# Antibody Fv variants against a Pseudomonadota peptidase

The target is a peptidase from Pseudomonadota, or possibly one domain of it. The binding site combines a largely hydrophobic patch, formed by helices and an adjoining loop, with a more polar flank.

Target sequence: MTLGARCARWPLALATCSLIALSWTTLSTSPPRLAYNASDSVPIGWYLITPTETLGAGALVLVHLPPAAMAFAAQRGYLPTNVPLLKTVVAVPPQNVCVRGDQVLVDGQIVTKRLHRDREGRALPTWQACRRLAGDELFLLSTTNPESFDSRYFGPVSAGAVIGRAQPLWLESRR

Starting antibody Fv: VH: QVQLVQSGAEVKKPGASVKVSCKASGYTFILDASHWVRQAPGQGLEWMGYIYPFDGDTKYNEKFRGKATMTSDTSASTAYMELSSLRSDDTAVYYCARLDDDSPALDYWGQGTTVTVSS VL: DIVMTQSPSTLSASVGDRVTITCKASQDIDDELAWYQQKPGKAPKLLISDATSLESGVPSRFSGSGSGTEFTLTISSLQPDDFATYFCQQYNEEPFTFGQGTKLEIK

This is the structural model for those sequences.
Amino acid sequence: MTLGARCARWPLALATCSLIALSWTTLSTSPPRLAYNASDSVPIGWYLITPTETLGAGALVLVHLPPAAMAFAAQRGYLPTNVPLLKTVVAVPPQNVCVRGDQVLVDGQIVTKRLHRDREGRALPTWQACRRLAGDELFLLSTTNPESFDSRYFGPVSAGAVIGRAQPLWLESRR
Amino acid sequence: QVQLVQSGAEVKKPGASVKVSCKASGYTFILDASHWVRQAPGQGLEWMGYIYPFDGDTKYNEKFRGKATMTSDTSASTAYMELSSLRSDDTAVYYCARLDDDSPALDYWGQGTTVTVSS
Amino acid sequence: DIVMTQSPSTLSASVGDRVTITCKASQDIDDELAWYQQKPGKAPKLLISDATSLESGVPSRFSGSGSGTEFTLTISSLQPDDFATYFCQQYNEEPFTFGQGTKLEIK
């Protein structure tokens, strides 16, 4: 094999992809972002974050916590201040959401449970409602982490807090 | 021990307003909603709504929209309910309450505040 | 709004009797119903949550049953302390609503 021929094609492919990416960002009103996830909530790796105005159930999003939730998480040491998180949209309007004791339900089906206390035995916020989502409300959960600090504790989040939809680009093997 | 201690009885004239307080102890006030329930003399119970001190969110039974205003002071662990433009049919006992730990049932109740509206 | 209808409105009974109070919902509320006891001049006391779950400290002579639209509170052997007004409440859907109450009187 000739190193020169493969090397020449590889730099040209990278340059072409870079030019396409730069053109897309200059023509888009909301440029995409890259984010690296090192947390346990979703697979570790790189994600493409694309701003969007429409989000359906099942979408993975990068989101800022609501101000009260962010302050609480920082006070408790769960998260640094002003750090956006990856969460899954599990409900959108007009779906019904309920938190009843330790059960979290979407459209009458149990989707997860909430904890009453954190790892240090301290009480967690008790958003206990049963209602239909309206407007731009999203119900956000981690589908893989039962200790996630999310809508099961502080309720629905405005779509305005969403930075963008996250799509995996390159995920790290857990070996 | 969870405790809810309400302000004392009030006698008001029609058109006045009244602010009932509910001081919480024995739990972290900001983490749980404070519900309000009324009971007119000789009658049943009516759910009025709640305030969630965590973010200040409120939910009102439509029957009381515009009549009741729910607020809280987290530094004092106190929920408030203000009734405006009082009429004689606002005469009732007003309770604050907190949910049970395991269900949306109301397990913890204040002693009640009697509001009497008479001319 | 979900209407909760209790029956009877007044019930006369003697110490030792078994009594049953019924609550009917205007729509399916699954098991999302509570029972309360209220004595004159006092706040309501929660007896049963989720239709059947007896609260801590409530005597075992109290029991709840039912699901969907019909629910019952049963007191298996009345004691003097049990003469009070009883309310059901649904929490399936806001606004949360109470039944009109059942006054349990000594015969």

Numbering is sequential along each chain, not by an antibody scheme. Binder residues are marked heavy or light. All structures and outcomes reflect a model's predictions rather than laboratory measurements.

## Heavy Y52F

Heavy Y52F is predicted to improve binding greatly over the starting design. In CDR-H2, the tyrosine lies against target T126 and W127 and hydrogen-bonds to the backbone of target Y153. Phenylalanine keeps the packing without that bond, suggesting that the hydroxyl costs more to bury or position than it returns. This variant becomes the working design.

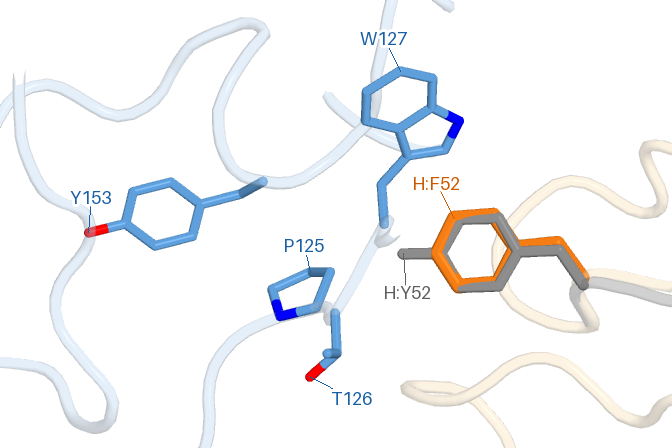
Heavy Y52F beside target P125, T126, W127 and Y153, with the old side chain gray, the new one orange and target residues blue. Dashes in these pictures mark polar contacts in a single prediction; the description keeps to bonds found in a majority of the models.

## Heavy L31K, D55M and D101T

Together, heavy L31K, D55M and D101T substantially underperform in silico and are set aside. Heavy L31, in CDR-H1, nestles against target F72, A123, L124 and P125 and shares a backbone hydrogen bond with target T126. Heavy D55 only grazes target A68, as heavy D101 does target G101 and Q128. The model cannot place the variant reliably. A charge in the leucine's hydrophobic site is a plausible cause, although the three effects cannot be separated.

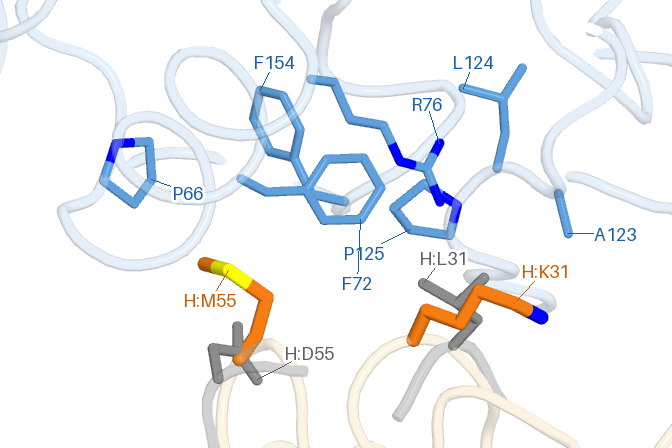
Heavy L31K and D55M with target P66, F72, A123, L124, P125 and F154.

## Heavy D100S

Heavy D100S is predicted to be tolerated, with little change either way. The CDR-H3 aspartate has no consistent target contact, whereas the serine forms a backbone hydrogen bond to target Q128. The added bond brings no evident benefit, and the working design keeps aspartate.

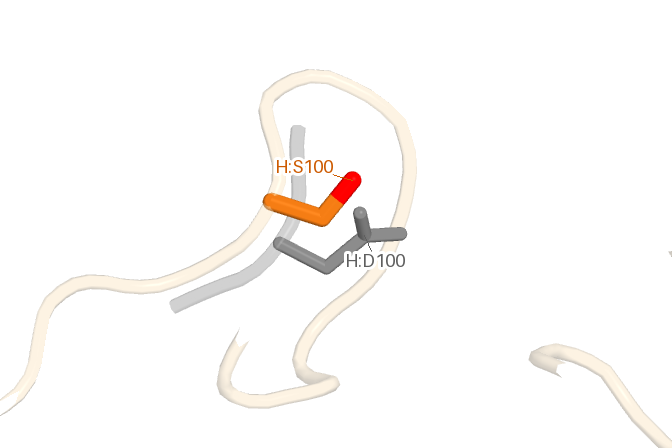
Heavy D100S, with no target residue near enough to be drawn.

## Heavy L31D

Heavy L31D is expected to reduce affinity sharply. Where leucine rests on target F72 and A123 to P125, aspartate yields no dependable binding geometry. Burying a carboxylate among nonpolar groups carries a high desolvation cost, which probably explains the result. Leucine stays.

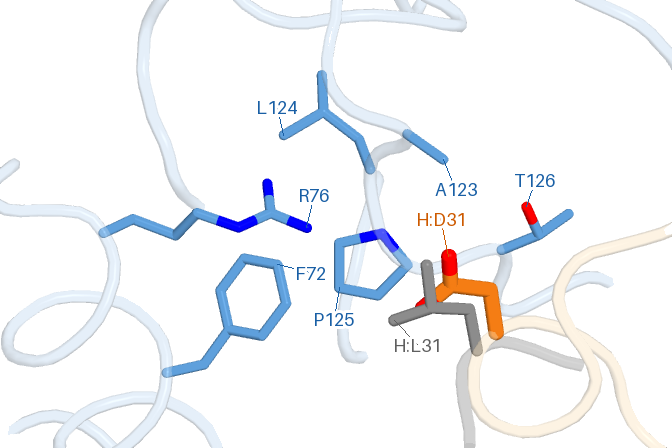
Heavy L31D among target F72, R76 and A123 to T126.

## Light E32W

Light E32W is predicted to be advantageous and joins the working design. The CDR-L1 glutamate contacts target R100 and forms a salt bridge with it. Tryptophan gives up the bridge but covers target C98 and C130 as well as R100, and light D50 also settles against that arginine. A broad aromatic face may suit this surface better than an ion pair that competes with water.

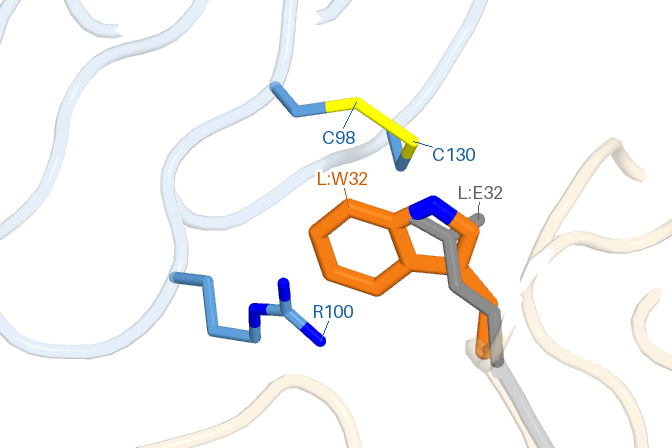
Light E32W next to target C98, R100 and C130.

## Heavy L99Q

Heavy L99Q leaves predicted binding about unchanged and is not adopted at this step. In CDR-H3, leucine brushes target Q128, and glutamine brushes both T126 and Q128. Elsewhere, heavy I30 gains packing against target F72, and heavy D102 a hydrogen bond to target H116. However, light W32 loses target C98, and light D50 loses its packing and salt bridge with target R100. These shifts may offset one another.

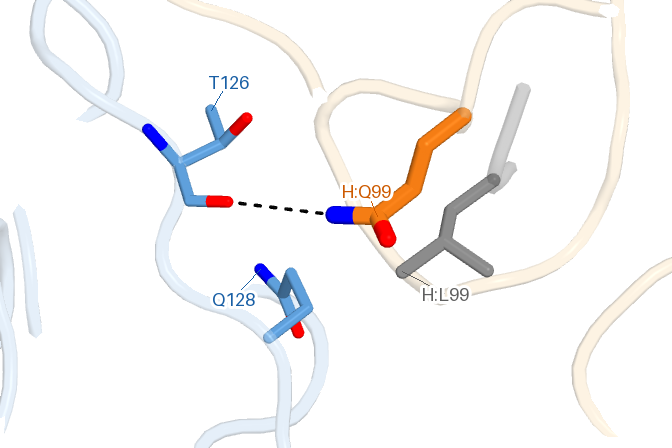
Heavy L99Q near target T126 and Q128.

## Heavy F54Y

With heavy F54Y, the Fv is far less likely to bind, by the model. This CDR-H2 phenylalanine occupies a hydrophobic pocket lined by target A68, A69, F72, P125 and F154. The tyrosine variant has no well-defined placement, suggesting that the pocket lacks room or a polar partner for the hydroxyl. Phenylalanine is retained.

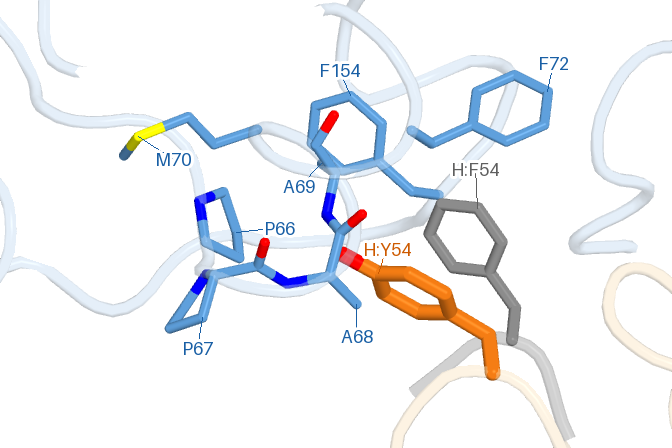
Heavy F54Y, overlaid on the working design's pose, with target P66 to M70, F72 and F154.

## Heavy L31G

Heavy L31G is predicted to be highly damaging and is dropped. Glycine preserves the backbone hydrogen bond with target T126 but loses the packing against target F72, A123, L124 and P125. Light W32 also parts from target C130. The backbone bond appears insufficient without a side chain to fill the patch, and added loop flexibility may contribute.

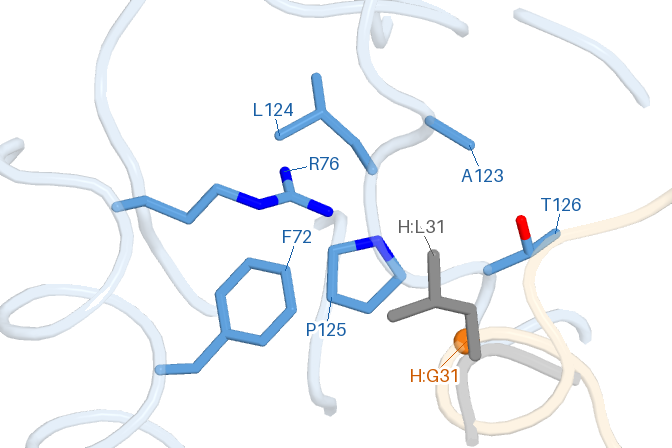
Heavy L31G facing target F72, R76 and A123 to T126.

## Heavy L99E and S103T with light N92S

Combining heavy L99E, heavy S103T and light N92S is predicted to impair binding severely, so none is kept. Both heavy positions start with only marginal contacts. Heavy E99 now packs against and hydrogen-bonds to target Q128, and heavy T103 makes a backbone hydrogen bond to the same residue. Light position 92, in CDR-L3, skims target C130 before and after.

Heavy D101 and D102 gain hydrogen bonds to target R114 and H116, respectively, while light D50 loses its packing against target R100. These contacts, mostly gains, do not explain the outcome.

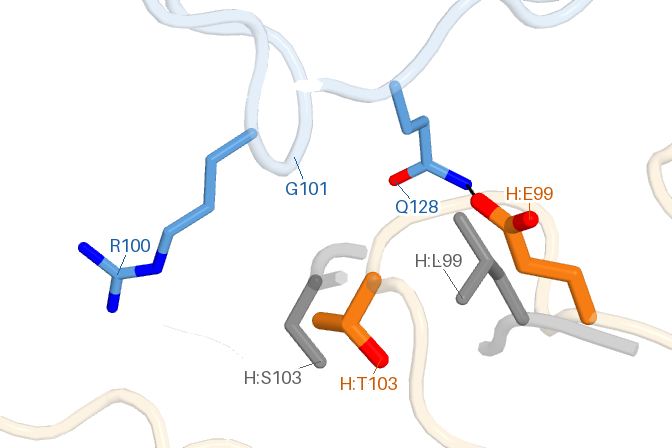
Heavy S103T and L99E alongside target R100, G101 and Q128.

## Heavy L31R

Heavy L31R underperforms the working design by a wide margin in silico and is discarded. Leucine's fit against target F72 and the neighboring loop gives way to an uncertain complex. Arginine is long and charged and, like aspartate, seems poorly matched to this nonpolar patch.

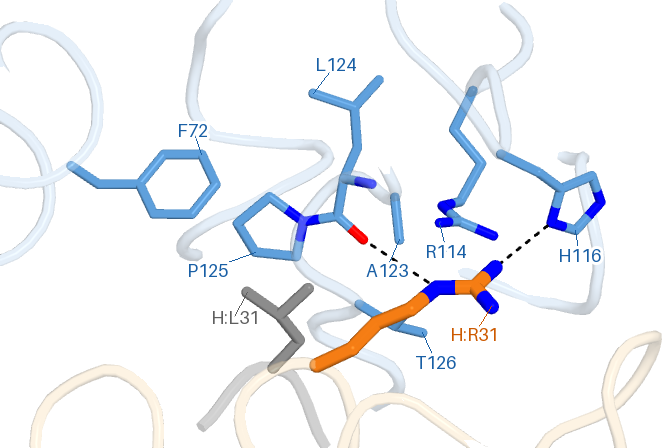
Heavy L31R with target F72, R114, H116 and A123 to T126.

## Heavy L31V, L99Q and D101Q

Heavy L31V, L99Q and D101Q together are expected to enhance affinity, and all three enter the working design. Heavy V31 keeps the leucine's contacts and adds another backbone hydrogen bond to target T126. Heavy Q99 remains peripheral, while heavy Q101 packs against target T126 in place of the aspartate's faint contacts with target G101, H116 and Q128.

Heavy I30 meets target F72, and heavy D102 contacts target G101 and hydrogen-bonds to H116. A close approach of like charges between heavy K59 and target R131 disappears, as does the packing of light D50 against target R100. Since heavy L99Q alone is neutral, the gain probably requires at least one of the other mutations, but neither is isolated.

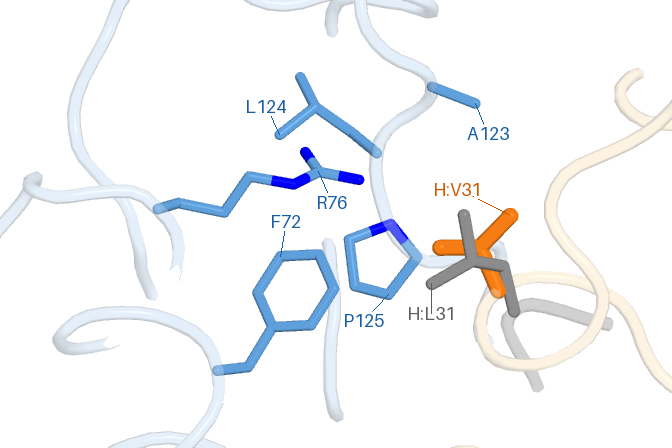
Heavy L31V against target F72, R76, A123, L124 and P125.

## Heavy F54E

Heavy F54E is predicted to be very damaging and is not retained. The phenylalanine contacts target A68, A69, F72, P125, F149 and F154, whereas glutamate leaves the model without a convincing arrangement of the complex. Removing the ring and introducing charge both probably disfavor binding in this pocket.

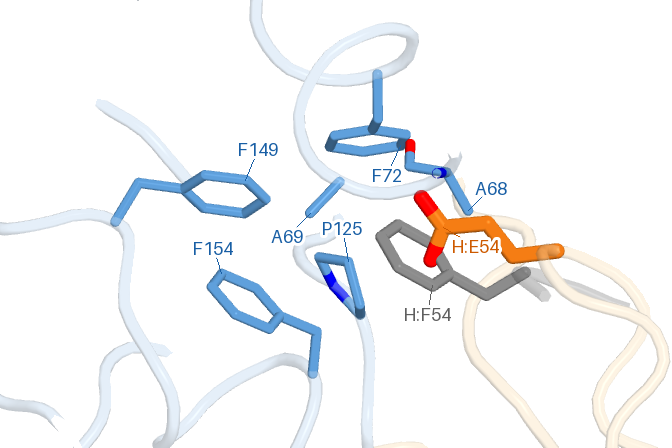
Heavy F54E, overlaid on the working design's pose, amid target A68, A69, F72, P125, F149 and F154.

## Heavy V31R and F52Y with light W32E

The variant carrying heavy V31R, heavy F52Y and light W32E is much less likely to bind, by the model, and the working design stands. Beforehand, heavy V31 covers the patch around target F72, heavy F52 lies against target T126 and W127, and light W32 against target R100. Afterward, no contacts can be assigned with confidence. Each incoming residue is the less favored one in an earlier single-mutation comparison, so all three may contribute.

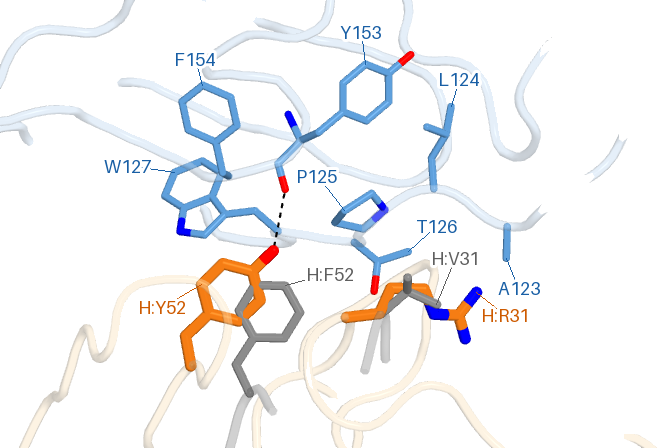
Heavy V31R and F52Y near target A123 to W127, Y153 and F154.

## Heavy V31I

Heavy V31I is expected to reduce affinity greatly, so valine remains. Isoleucine makes the same contacts as valine, but heavy D100 and S103 lose their backbone hydrogen bonds to target Q128. The local contacts do not explain so large an effect, nor does size alone, since leucine is accommodated in earlier variants. Isoleucine's shape may indirectly shift CDR-H3.

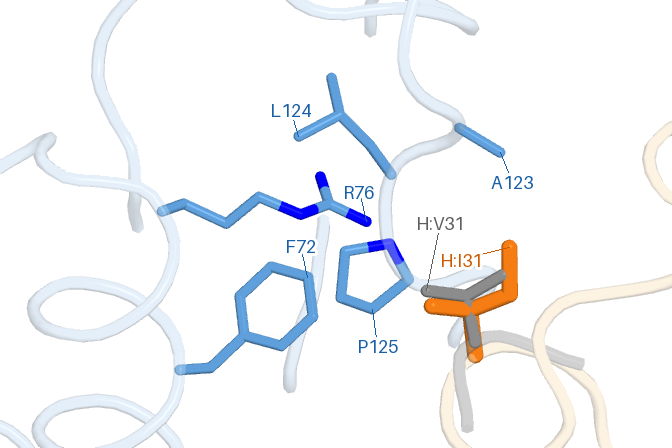
Heavy V31I beside target F72, R76, A123, L124 and P125.

## Heavy L31V, Y52F, L99Q and D101Q with light E32W

The best design overall carries these five mutations and far outperforms the starting Fv in silico, with a confidently predicted interface.

Final sequence: VH: QVQLVQSGAEVKKPGASVKVSCKASGYTFIVDASHWVRQAPGQGLEWMGYIFPFDGDTKYNEKFRGKATMTSDTSASTAYMELSSLRSDDTAVYYCARQDQDSPALDYWGQGTTVTVSS VL: DIVMTQSPSTLSASVGDRVTITCKASQDIDDWLAWYQQKPGKAPKLLISDATSLESGVPSRFSGSGSGTEFTLTISSLQPDDFATYFCQQYNEEPFTFGQGTKLEIK

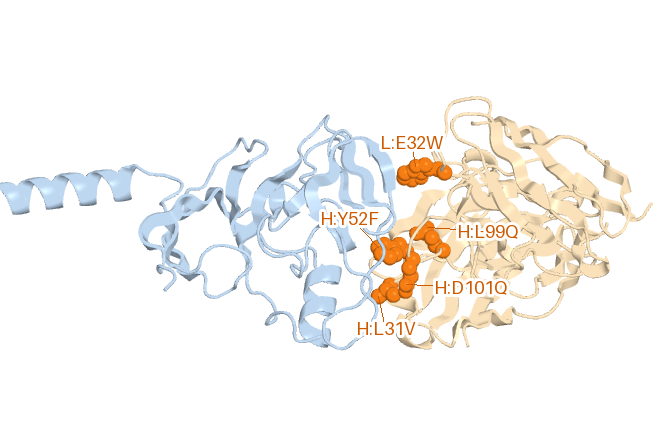
The final complex, with the target pale blue, the binder pale orange and side chains that differ from the start as orange spheres.

The predictions favor a closely fitted hydrophobic core. It consists of valine at heavy 31 against target F72 and A123 to P125, phenylalanine at heavy 52 against target T126 and W127, and phenylalanine at heavy 54 in the pocket around target F72 and F154. Leucine is also workable at heavy 31. At light 32, tryptophan is preferred to glutamate against target R100.

Around this core, the modelled interface draws on hydrogen bonds from heavy V31 and D32 to target T126, heavy D100 and S103 to target Q128, and heavy D102 to target G101 and H116. Heavy 99 accepts leucine or glutamine, and heavy 100 aspartate or serine.

The predictions disfavor charge at heavy 31 or 54, glycine or isoleucine at heavy 31, and a ring hydroxyl at heavy 52 or 54. On this target, they reward precise nonpolar fit more consistently than additional hydrogen bonds.